# Fitting an antibody to the helical face of a YueH-like protein

The binder covers a mostly helical surface of its target, a YueH-like protein from Bacillaceae. Leucine, isoleucine and tyrosine side chains lie among arginines and glutamates there, and a strand and nearby loops complete the site. The binder is an antibody Fv. All structures and binding effects described here are computed predictions, and none has been measured.

Target sequence: MKTRKSVVDGHELKIFLHENKKEELVLIAIPELEWSYALTYEEISNDFALLTESRMKERGIDSHEAAGFALRLLQWIREM

Starting design: VH: QVQLVQSGAEVKKPGASVKVSCKASGYTITSQFIHWVRQAPGQGLEWMGRIIFDEDETKYAPRLQDRVTMTRDTSTSTVYMELSSLRSEDTAVYYCARNGERDVTFEYWGQGTTVTVSS VL: DVVMTQSPLSLPVTLGQPASISCKSSQSLLNRMGFSFLNWFQQRPGQSPRRLIYEASKRSSGVPDRFSGSGSGTDFTLKISRVEAEDVGVYYCMQDTLSSSTFGQGTRLEIK

Computed backbone of the complex, before any changes:
């Protein structure tokens, strides 16, 4: 499990990233947002930024913040 | 419209340091991955490292990690690359580059900054 | 370090004819999640590099559709279906697995 920190809209968030290689999944959990999200490898390789941005916007996060944050998560996943 | 504007040309002596700036504007997302790439005269491109602007998180090419420092100033949306203990082989054009709106790769490039190291 | 090897290093082409540039990596650029960490750049004489292709085959905005990228794993190709005079320059492939980034040596495209 990897732990990351990010500042979004002036608030520090702790992000937990867990890869399950057998199930081909990555779990993303952000307790401060009461949010967790599991992505298949296929979703990550094809649609990650768009899907993650969409889910962040459903939680009321600004479009530009959501898009930027989705790219930060993508970078961290690529580094796993 | 994303634009990256770099500081002007520099002439340095061996053993000195140089600090090149890259100011970003026109972007619509808050997260920025700023890379630095250099090109010696007549040579190819060499990646030097990158900084994640919001996290102030850096990663440097192993060959340069002892001499390169990347910093940022959030109030001016500016990233700096400082290279110390300059040698003649550090003579190059230094570019900054930034991720795209939907990807993490080198979409936008600065105009380049010529650094000349001569004795 | 991932070594990126381009061929040819010099590519004289007749206007209107196709061109093809090969790029080989010393390690697979396909990660276990299916990303292809391969990019192509064009550098015209005296200019900054310009991204043409990212993720092996995705064309950047504003890049003409005569440019295409293909390949997977270790073998990648950039194709220009019909070379135009404005295509003169040096072409670089680059891997960006993000523990490091490395460029190929460059391929100089010239009109003969």

Binder residues carry H: for the heavy chain or L: for the light chain, while target residues have no prefix. Numbering runs sequentially along each chain and follows no antibody scheme.

At the start, H:F33 and H:V104 rest on the helix bearing L71, and CDR-L1 reaches toward Y41 and I44. Salt bridges link H:R102 to E53, L:D96 to R78, and CDR-H2 to R72 and E79. Each round is compared with the working design, the best one so far.

## Round 1: H:F33N and L:D96W

The predicted interaction between the target and the H:F33N, L:D96W variant suffers greatly. H:F33 originally lies against L71, R72 and Q75, while L:D96 holds R78 through a salt bridge and a backbone hydrogen bond. The variant cannot be placed reliably, so its contacts are unknown. Losing the ring, the charge or both could be responsible. The starting design stays.

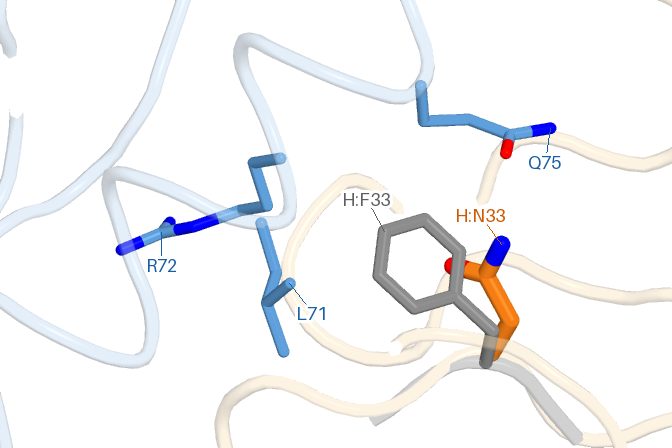
H:F33N near L71, R72 and Q75, with the variant laid onto the earlier pose, the old side chain gray, the new one orange and target residues blue. Dashes in these pictures mark polar contacts in a single prediction; the text counts only contacts that most of the models share.

## Round 2: L:R32H and L:M33I

In the L:R32H, L:M33I variant, predicted recognition of the target is better. L:R32 pairs with E19 but also sits near the positive K21. Histidine hydrogen-bonds to E19 and still touches Y41, plausibly with less repulsion. Beside it, L:I33 keeps Y41 and exchanges the methionine's contacts with E19 and I77 for I44.

Elsewhere, H:R102 settles against A49 and L50 and L:L98 meets E79, although H:R50 and H:D54 lose their salt bridges. Neither substitution can be credited alone, and both enter the working design.

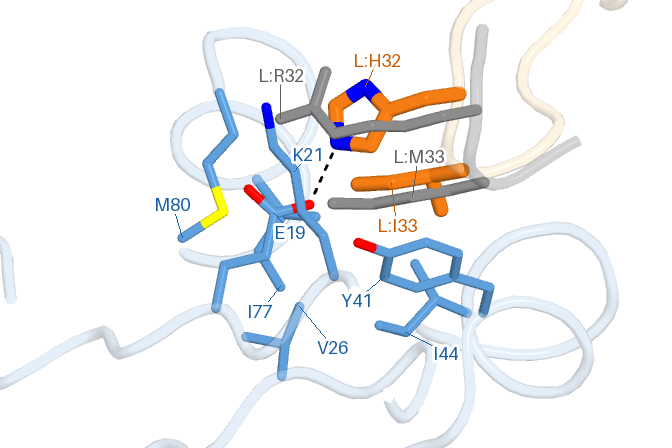
L:R32H and L:M33I among target residues including E19, K21, Y41 and I44.

## Round 3: H:I29N and H:R102M

For H:I29N with H:R102M, the computed effect is unfavorable for binding. Methionine preserves the contacts of H:R102 with A49 and L50 but cannot replace its salt bridge to E53. H:N29 touches A67 and G68, whereas the isoleucine touches L71, and L:D96 loses its backbone hydrogen bond to R78. The missing charge pair is a plausible cause, though it is not isolated. Neither substitution is kept.

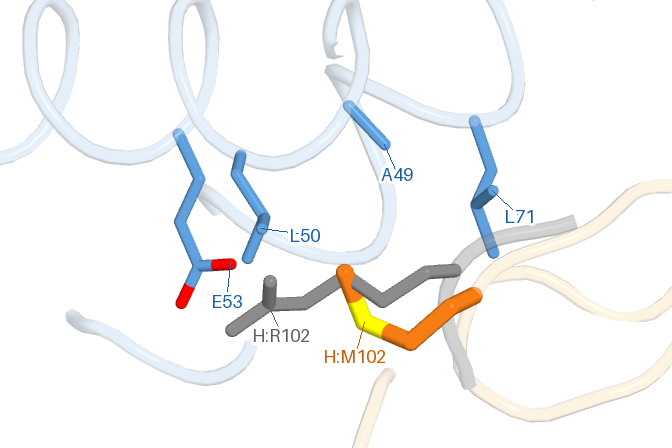
H:R102M beside A49, L50, E53 and L71.

## Round 4: H:D54Y and L:G34Q

The H:D54Y, L:G34Q variant is expected to bind less strongly. H:D54 has no stable partner, and L:G34 only grazes S45. Their larger replacements reach V7 and E42, respectively, and H:R50 regains its salt bridge to E79. However, H:S31 loses G68, and H:R102 leaves A49 and L50. The added contacts apparently fail to repay those losses, and the working design is unchanged.

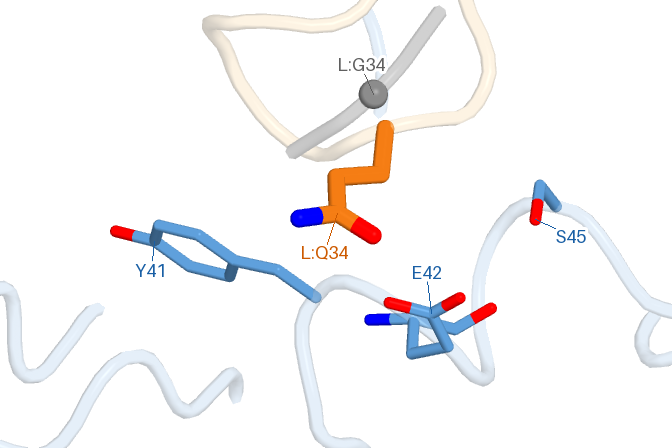
L:G34Q with Y41, E42 and S45.

## Round 5: L:G34Q and L:L98Y

If L:G34Q and L:L98Y are applied to the binder, predicted binding goes down. The glutamine now leans on Y41, while the tyrosine fails to maintain the contact of L:L98 with E79. H:R50 and H:D54 recover their salt bridges, but H:R102 again leaves A49 and L50. Both variants containing L:G34Q share that loss, hinting that glycine's small size or backbone freedom helps seat the binder. The pair is dropped.

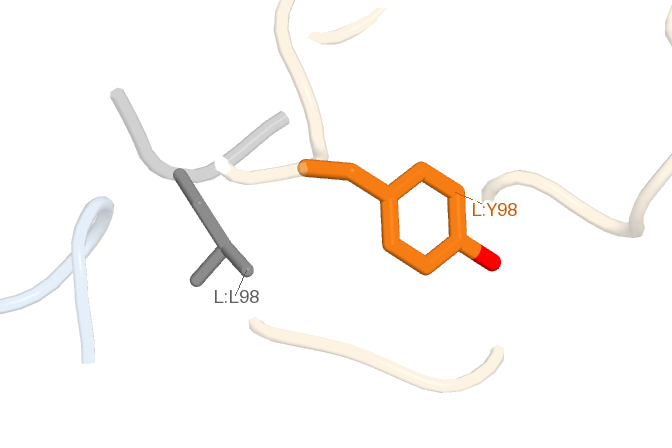
L:L98Y, with the old binder laid onto the new pose and no target residue near enough to draw.

## Round 6: H:T30V and H:G100D

With H:T30V and H:G100D, the modelled interaction suffers badly. H:T30 brushes H64, E65 and G68, and valine makes firmer contact with H64. Position H:100 only skims L71 as either glycine or aspartate. The clearer change is at H:R102, which loses both A49 and its salt bridge to E53. A new negative charge nearby may disturb this arginine or its loop. Neither substitution carries forward.

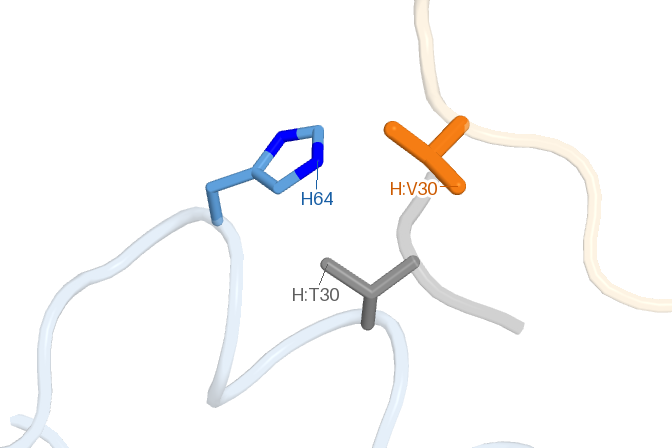
H:T30V next to H64, with the old binder laid onto the new pose.

## Round 7: L:D96K and L:L98G

In the L:D96K, L:L98G variant, computed recognition is far poorer. Lysine puts a positive charge where the aspartate pairs with R78, and it lies against E79 instead. Glycine reduces the leucine's contact with E79 to a glancing one. The binder shifts, and L:H32 loses its hydrogen bond to E19. Charge reversal opposite R78 is a likely contributor, and the working design stands.

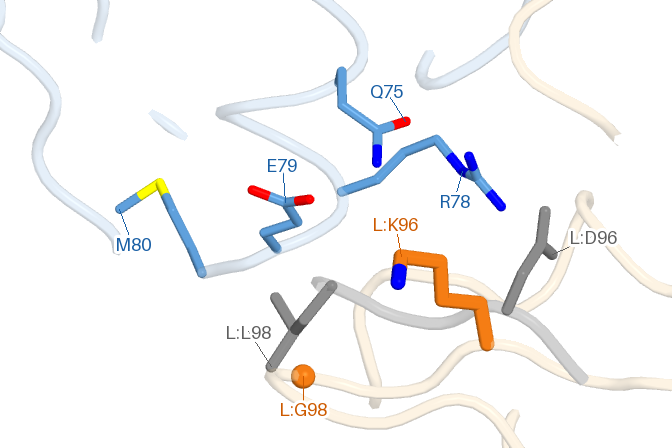
L:D96K and L:L98G near Q75, R78, E79 and M80, with the old binder laid onto the new pose.

## Round 8: H:R102M and H:V104N

The predicted effect of H:R102M with H:V104N is strongly unfavorable. Methionine removes the charge that pairs with E53. Asparagine brings a polar amide to the place where valine meets L71, L74 and R78, and leucine side chains cannot replace the hydrogen bonds an amide gives up on leaving water. This reasoning rests on the old contacts, since the variant yields no dependable complex. Both substitutions are discarded.

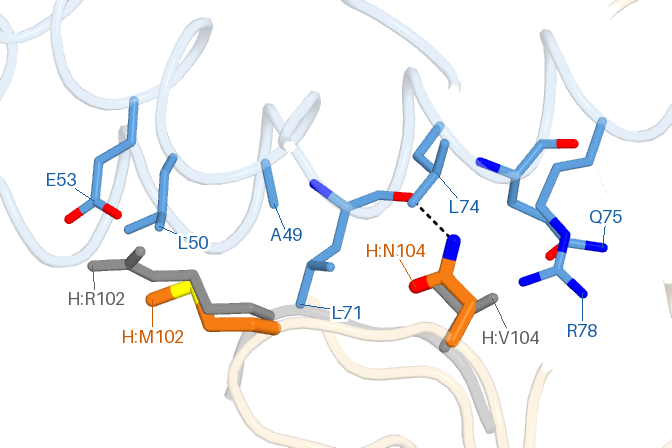
H:V104N and H:R102M with target residues including L50, E53, L71, L74 and R78.

## Round 9: H:Y27Q, H:R102I and L:F37W

The H:Y27Q, H:R102I, L:F37W variant is predicted to bind much less strongly. In the working design, H:Y27 scarcely reaches H64, H:R102 pairs with E53, and L:F37 lies against R78. Isoleucine cannot form a salt bridge, and tryptophan might crowd R78, but the variant's placement is too uncertain to check either explanation. None of the three is retained.

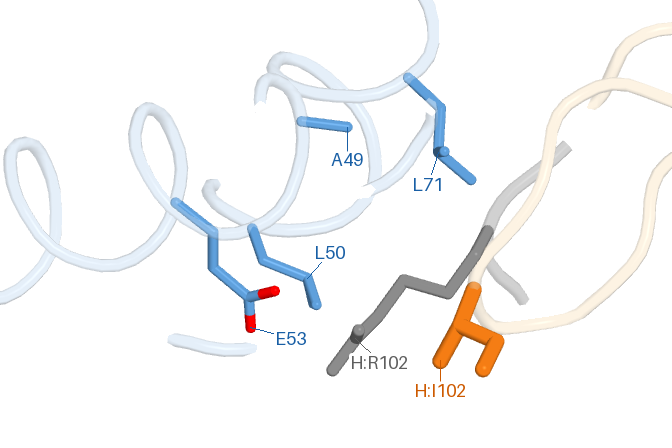
H:R102I near A49, L50, E53 and L71.

## Round 10: H:R102F, L:D96E and L:L98N

If the binder receives H:R102F, L:D96E and L:L98N, modelled binding falls steeply. Phenylalanine offers no charge to E53. Glutamate keeps the charge that faces R78 but extends its reach, and asparagine replaces the leucine beside E79 with a polar group. No trustworthy arrangement emerges, so the result cannot tell us whether glutamate alone would be tolerated. The working design remains.

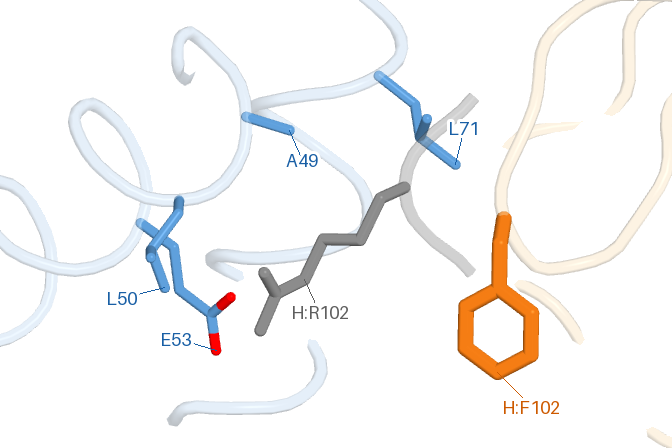
H:R102F alongside A49, L50, E53 and L71.

## Round 11: H:D54E and H:E55D

The predicted interaction between the target and the H:D54E, H:E55D variant benefits. These neighbors exchange lengths without changing net charge. Beforehand, H:E55 serves both S6 and R72, while H:D54 has no lasting contact. Afterward, the longer H:E54 hydrogen-bonds to S6 and the shorter H:D55 keeps the salt bridge to R72. Sharing the work may suit the loop's geometry, even though H:E57 comes near the like-charged E79. Both substitutions join the working design.

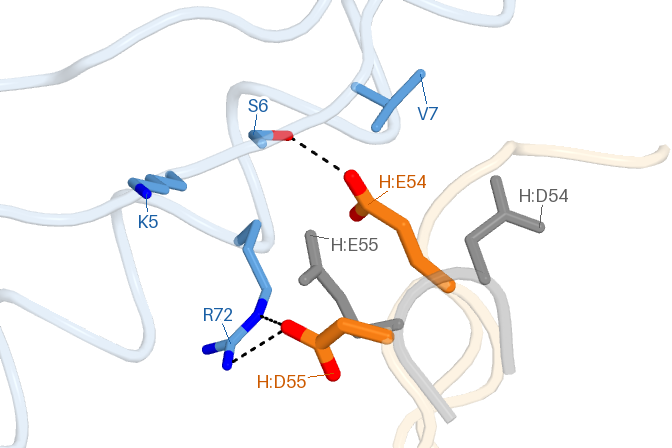
H:E55D and H:D54E with K5, S6, V7 and R72.

## Round 12: H:S31R and H:I52F

In the H:S31R, H:I52F variant, predicted recognition is about the same. Arginine retains the serine's contact with G68 and adds a salt bridge to E65 and a hydrogen bond to the V7 backbone. Phenylalanine touches R72, as the isoleucine does. Meanwhile, H:F33 loses L71 and R72, and H:E54 loses S6. Gains and losses seem to cancel, and the pair is not adopted.

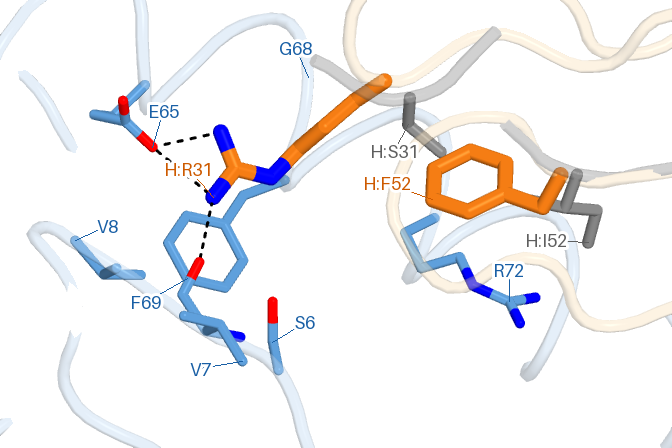
H:S31R and H:I52F amid target residues including V7, E65, G68 and R72.

## Round 13: L:I33V and L:L98Y

For L:I33V with L:L98Y, the computed effect is highly unfavorable. The shorter valine keeps I44 but no longer reaches Y41, and tyrosine makes only faint contact with the leucine's partner, E79. The binder moves: H:E57 trades its salt bridge with R72 for one with R4, and H:E54 releases S6. A looser light-chain fit may thus affect the whole interface. Neither substitution is kept.

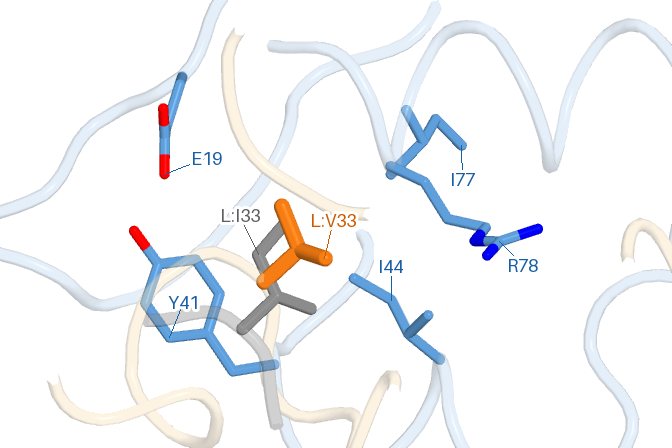
L:I33V with E19, Y41, I44, I77 and R78.

## Round 14: L:F37E and L:E55T

The L:F37E, L:E55T variant is expected to bind far less strongly. L:E37 keeps the phenylalanine's contact with R78 and adds a salt bridge, while L:T55 gives up a marginal contact with S45. Across the interface, H:F33 loses L71, H:R102 loses A49, and H:V104 loses L74. Because R78 already pairs with L:D96, another acid may be worth less than a ring that supports nonpolar packing. The variant is set aside.

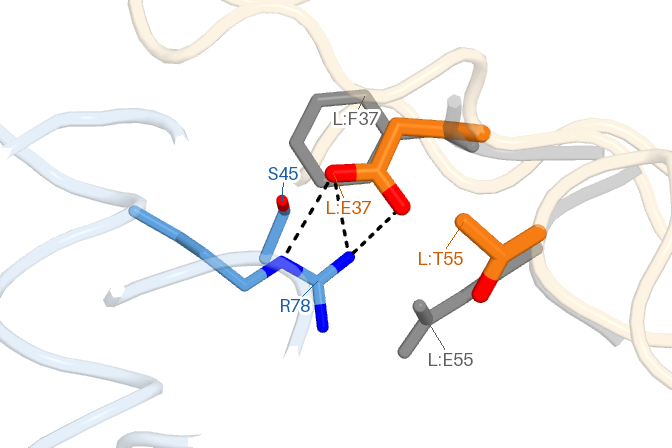
L:F37E and L:E55T near S45 and R78.

## Round 15: H:F33R and L:I33T

If H:F33R and L:I33T are applied, predicted binding drops sharply. Arginine introduces a positive charge where the ring meets L71, Q75 and the positive R72. Threonine puts a smaller, polar group where isoleucine meets Y41 and I44. Either could be costly, but the new contacts cannot be modelled with confidence. The working design is unchanged.

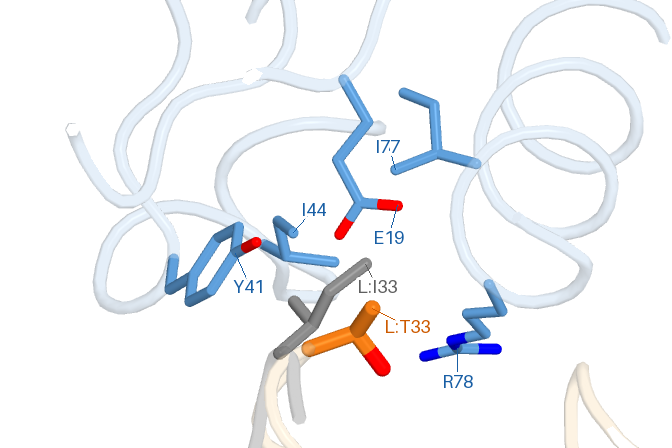
L:I33T beside E19, Y41, I44, I77 and R78.

## Round 16: H:V104L, L:K58R and L:L98P

With H:V104L, L:K58R and L:L98P, the modelled interaction benefits. Leucine keeps the valine's contacts with L71, L74 and R78 and extends to Q75. Where L:K58 only brushes S45 and N46, arginine hydrogen-bonds to their backbones and rests against N46. Proline preserves the contact with E79 and may stiffen CDR-L3. Adding contacts without disturbing others plausibly explains the gain, though individual contributions are unresolved. All three enter the working design.

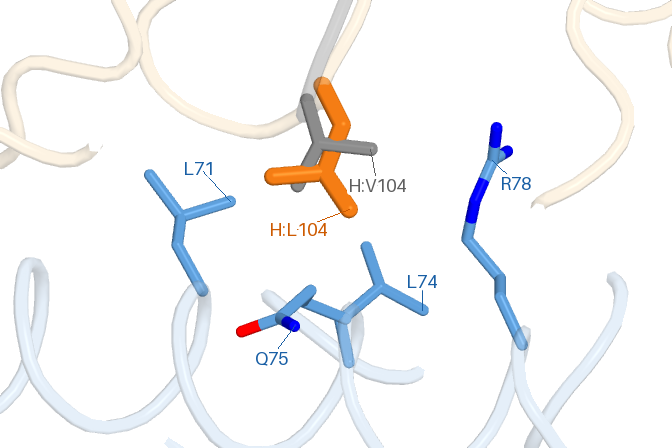
H:V104L with L71, L74, Q75 and R78.

## Round 17: H:F33H, L:F35I and L:E55Q

In the H:F33H, L:F35I, L:E55Q variant, predicted recognition is much poorer. The binder adopts a different pose, with position H:33 touching W76 instead of Q75. L:F35 spans I44, S45, L74, I77 and R78, but its replacement lies against H64. L:Q55 also moves from near S45 to H64 and hydrogen-bonds to its backbone. Losing a ring that bridges two helices may help unseat the binder. The substitutions are not retained.

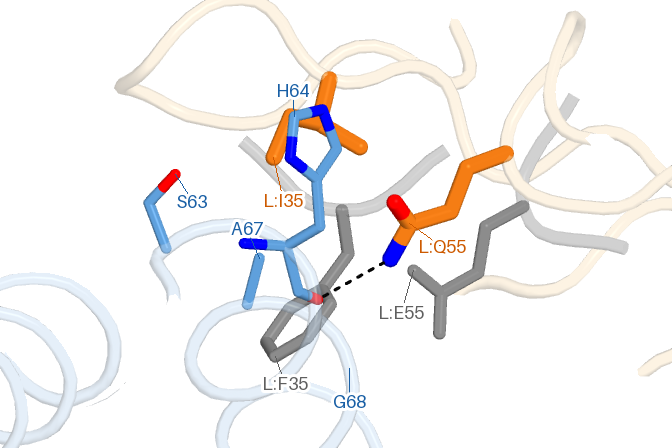
L:F35I and L:E55Q near S63, H64, A67 and G68, with the old binder laid onto the new pose.

## The final design

The best design comes from round 16 and is predicted to bind far better than the start. It carries H:D54E, H:E55D, H:V104L, L:R32H, L:M33I, L:K58R and L:L98P.

Final design: VH: QVQLVQSGAEVKKPGASVKVSCKASGYTITSQFIHWVRQAPGQGLEWMGRIIFEDDETKYAPRLQDRVTMTRDTSTSTVYMELSSLRSEDTAVYYCARNGERDLTFEYWGQGTTVTVSS VL: DVVMTQSPLSLPVTLGQPASISCKSSQSLLNHIGFSFLNWFQQRPGQSPRRLIYEASRRSSGVPDRFSGSGSGTDFTLKISRVEAEDVGVYYCMQDTPSSSTFGQGTRLEIK

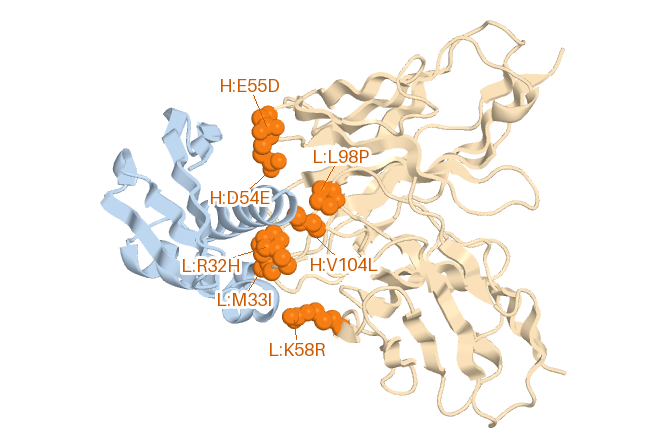
The whole final complex, with the target pale blue, the binder pale orange and side chains that differ from the start as orange spheres.

## What this target wants

Every round changes several residues, so preferences at single positions remain inferences. The predictions favor a nonpolar center: leucine at H:104 against L71 and L74, isoleucine at L:33 against Y41 and I44, and phenylalanines at H:33 by Q75, L:35 between the helices and L:37 by R78.

Around it, they favor matched charges, with arginine at H:102 for E53, aspartate at L:96 for R78, and acids at H:55 and H:57 for R72. Histidine at L:32 and arginine at L:58 supply hydrogen bonds, and proline fits at L:98. Glutamate at H:54 is favored together with aspartate at H:55, although its bond to S6 is not among the final contacts.

The predictions disfavor variants that make the center smaller or more polar, remove the partners of E53 or R78, or place glutamine at L:34 or tyrosine at L:98. A new salt bridge does not by itself promise stronger predicted binding, particularly when existing packing is lost along the way.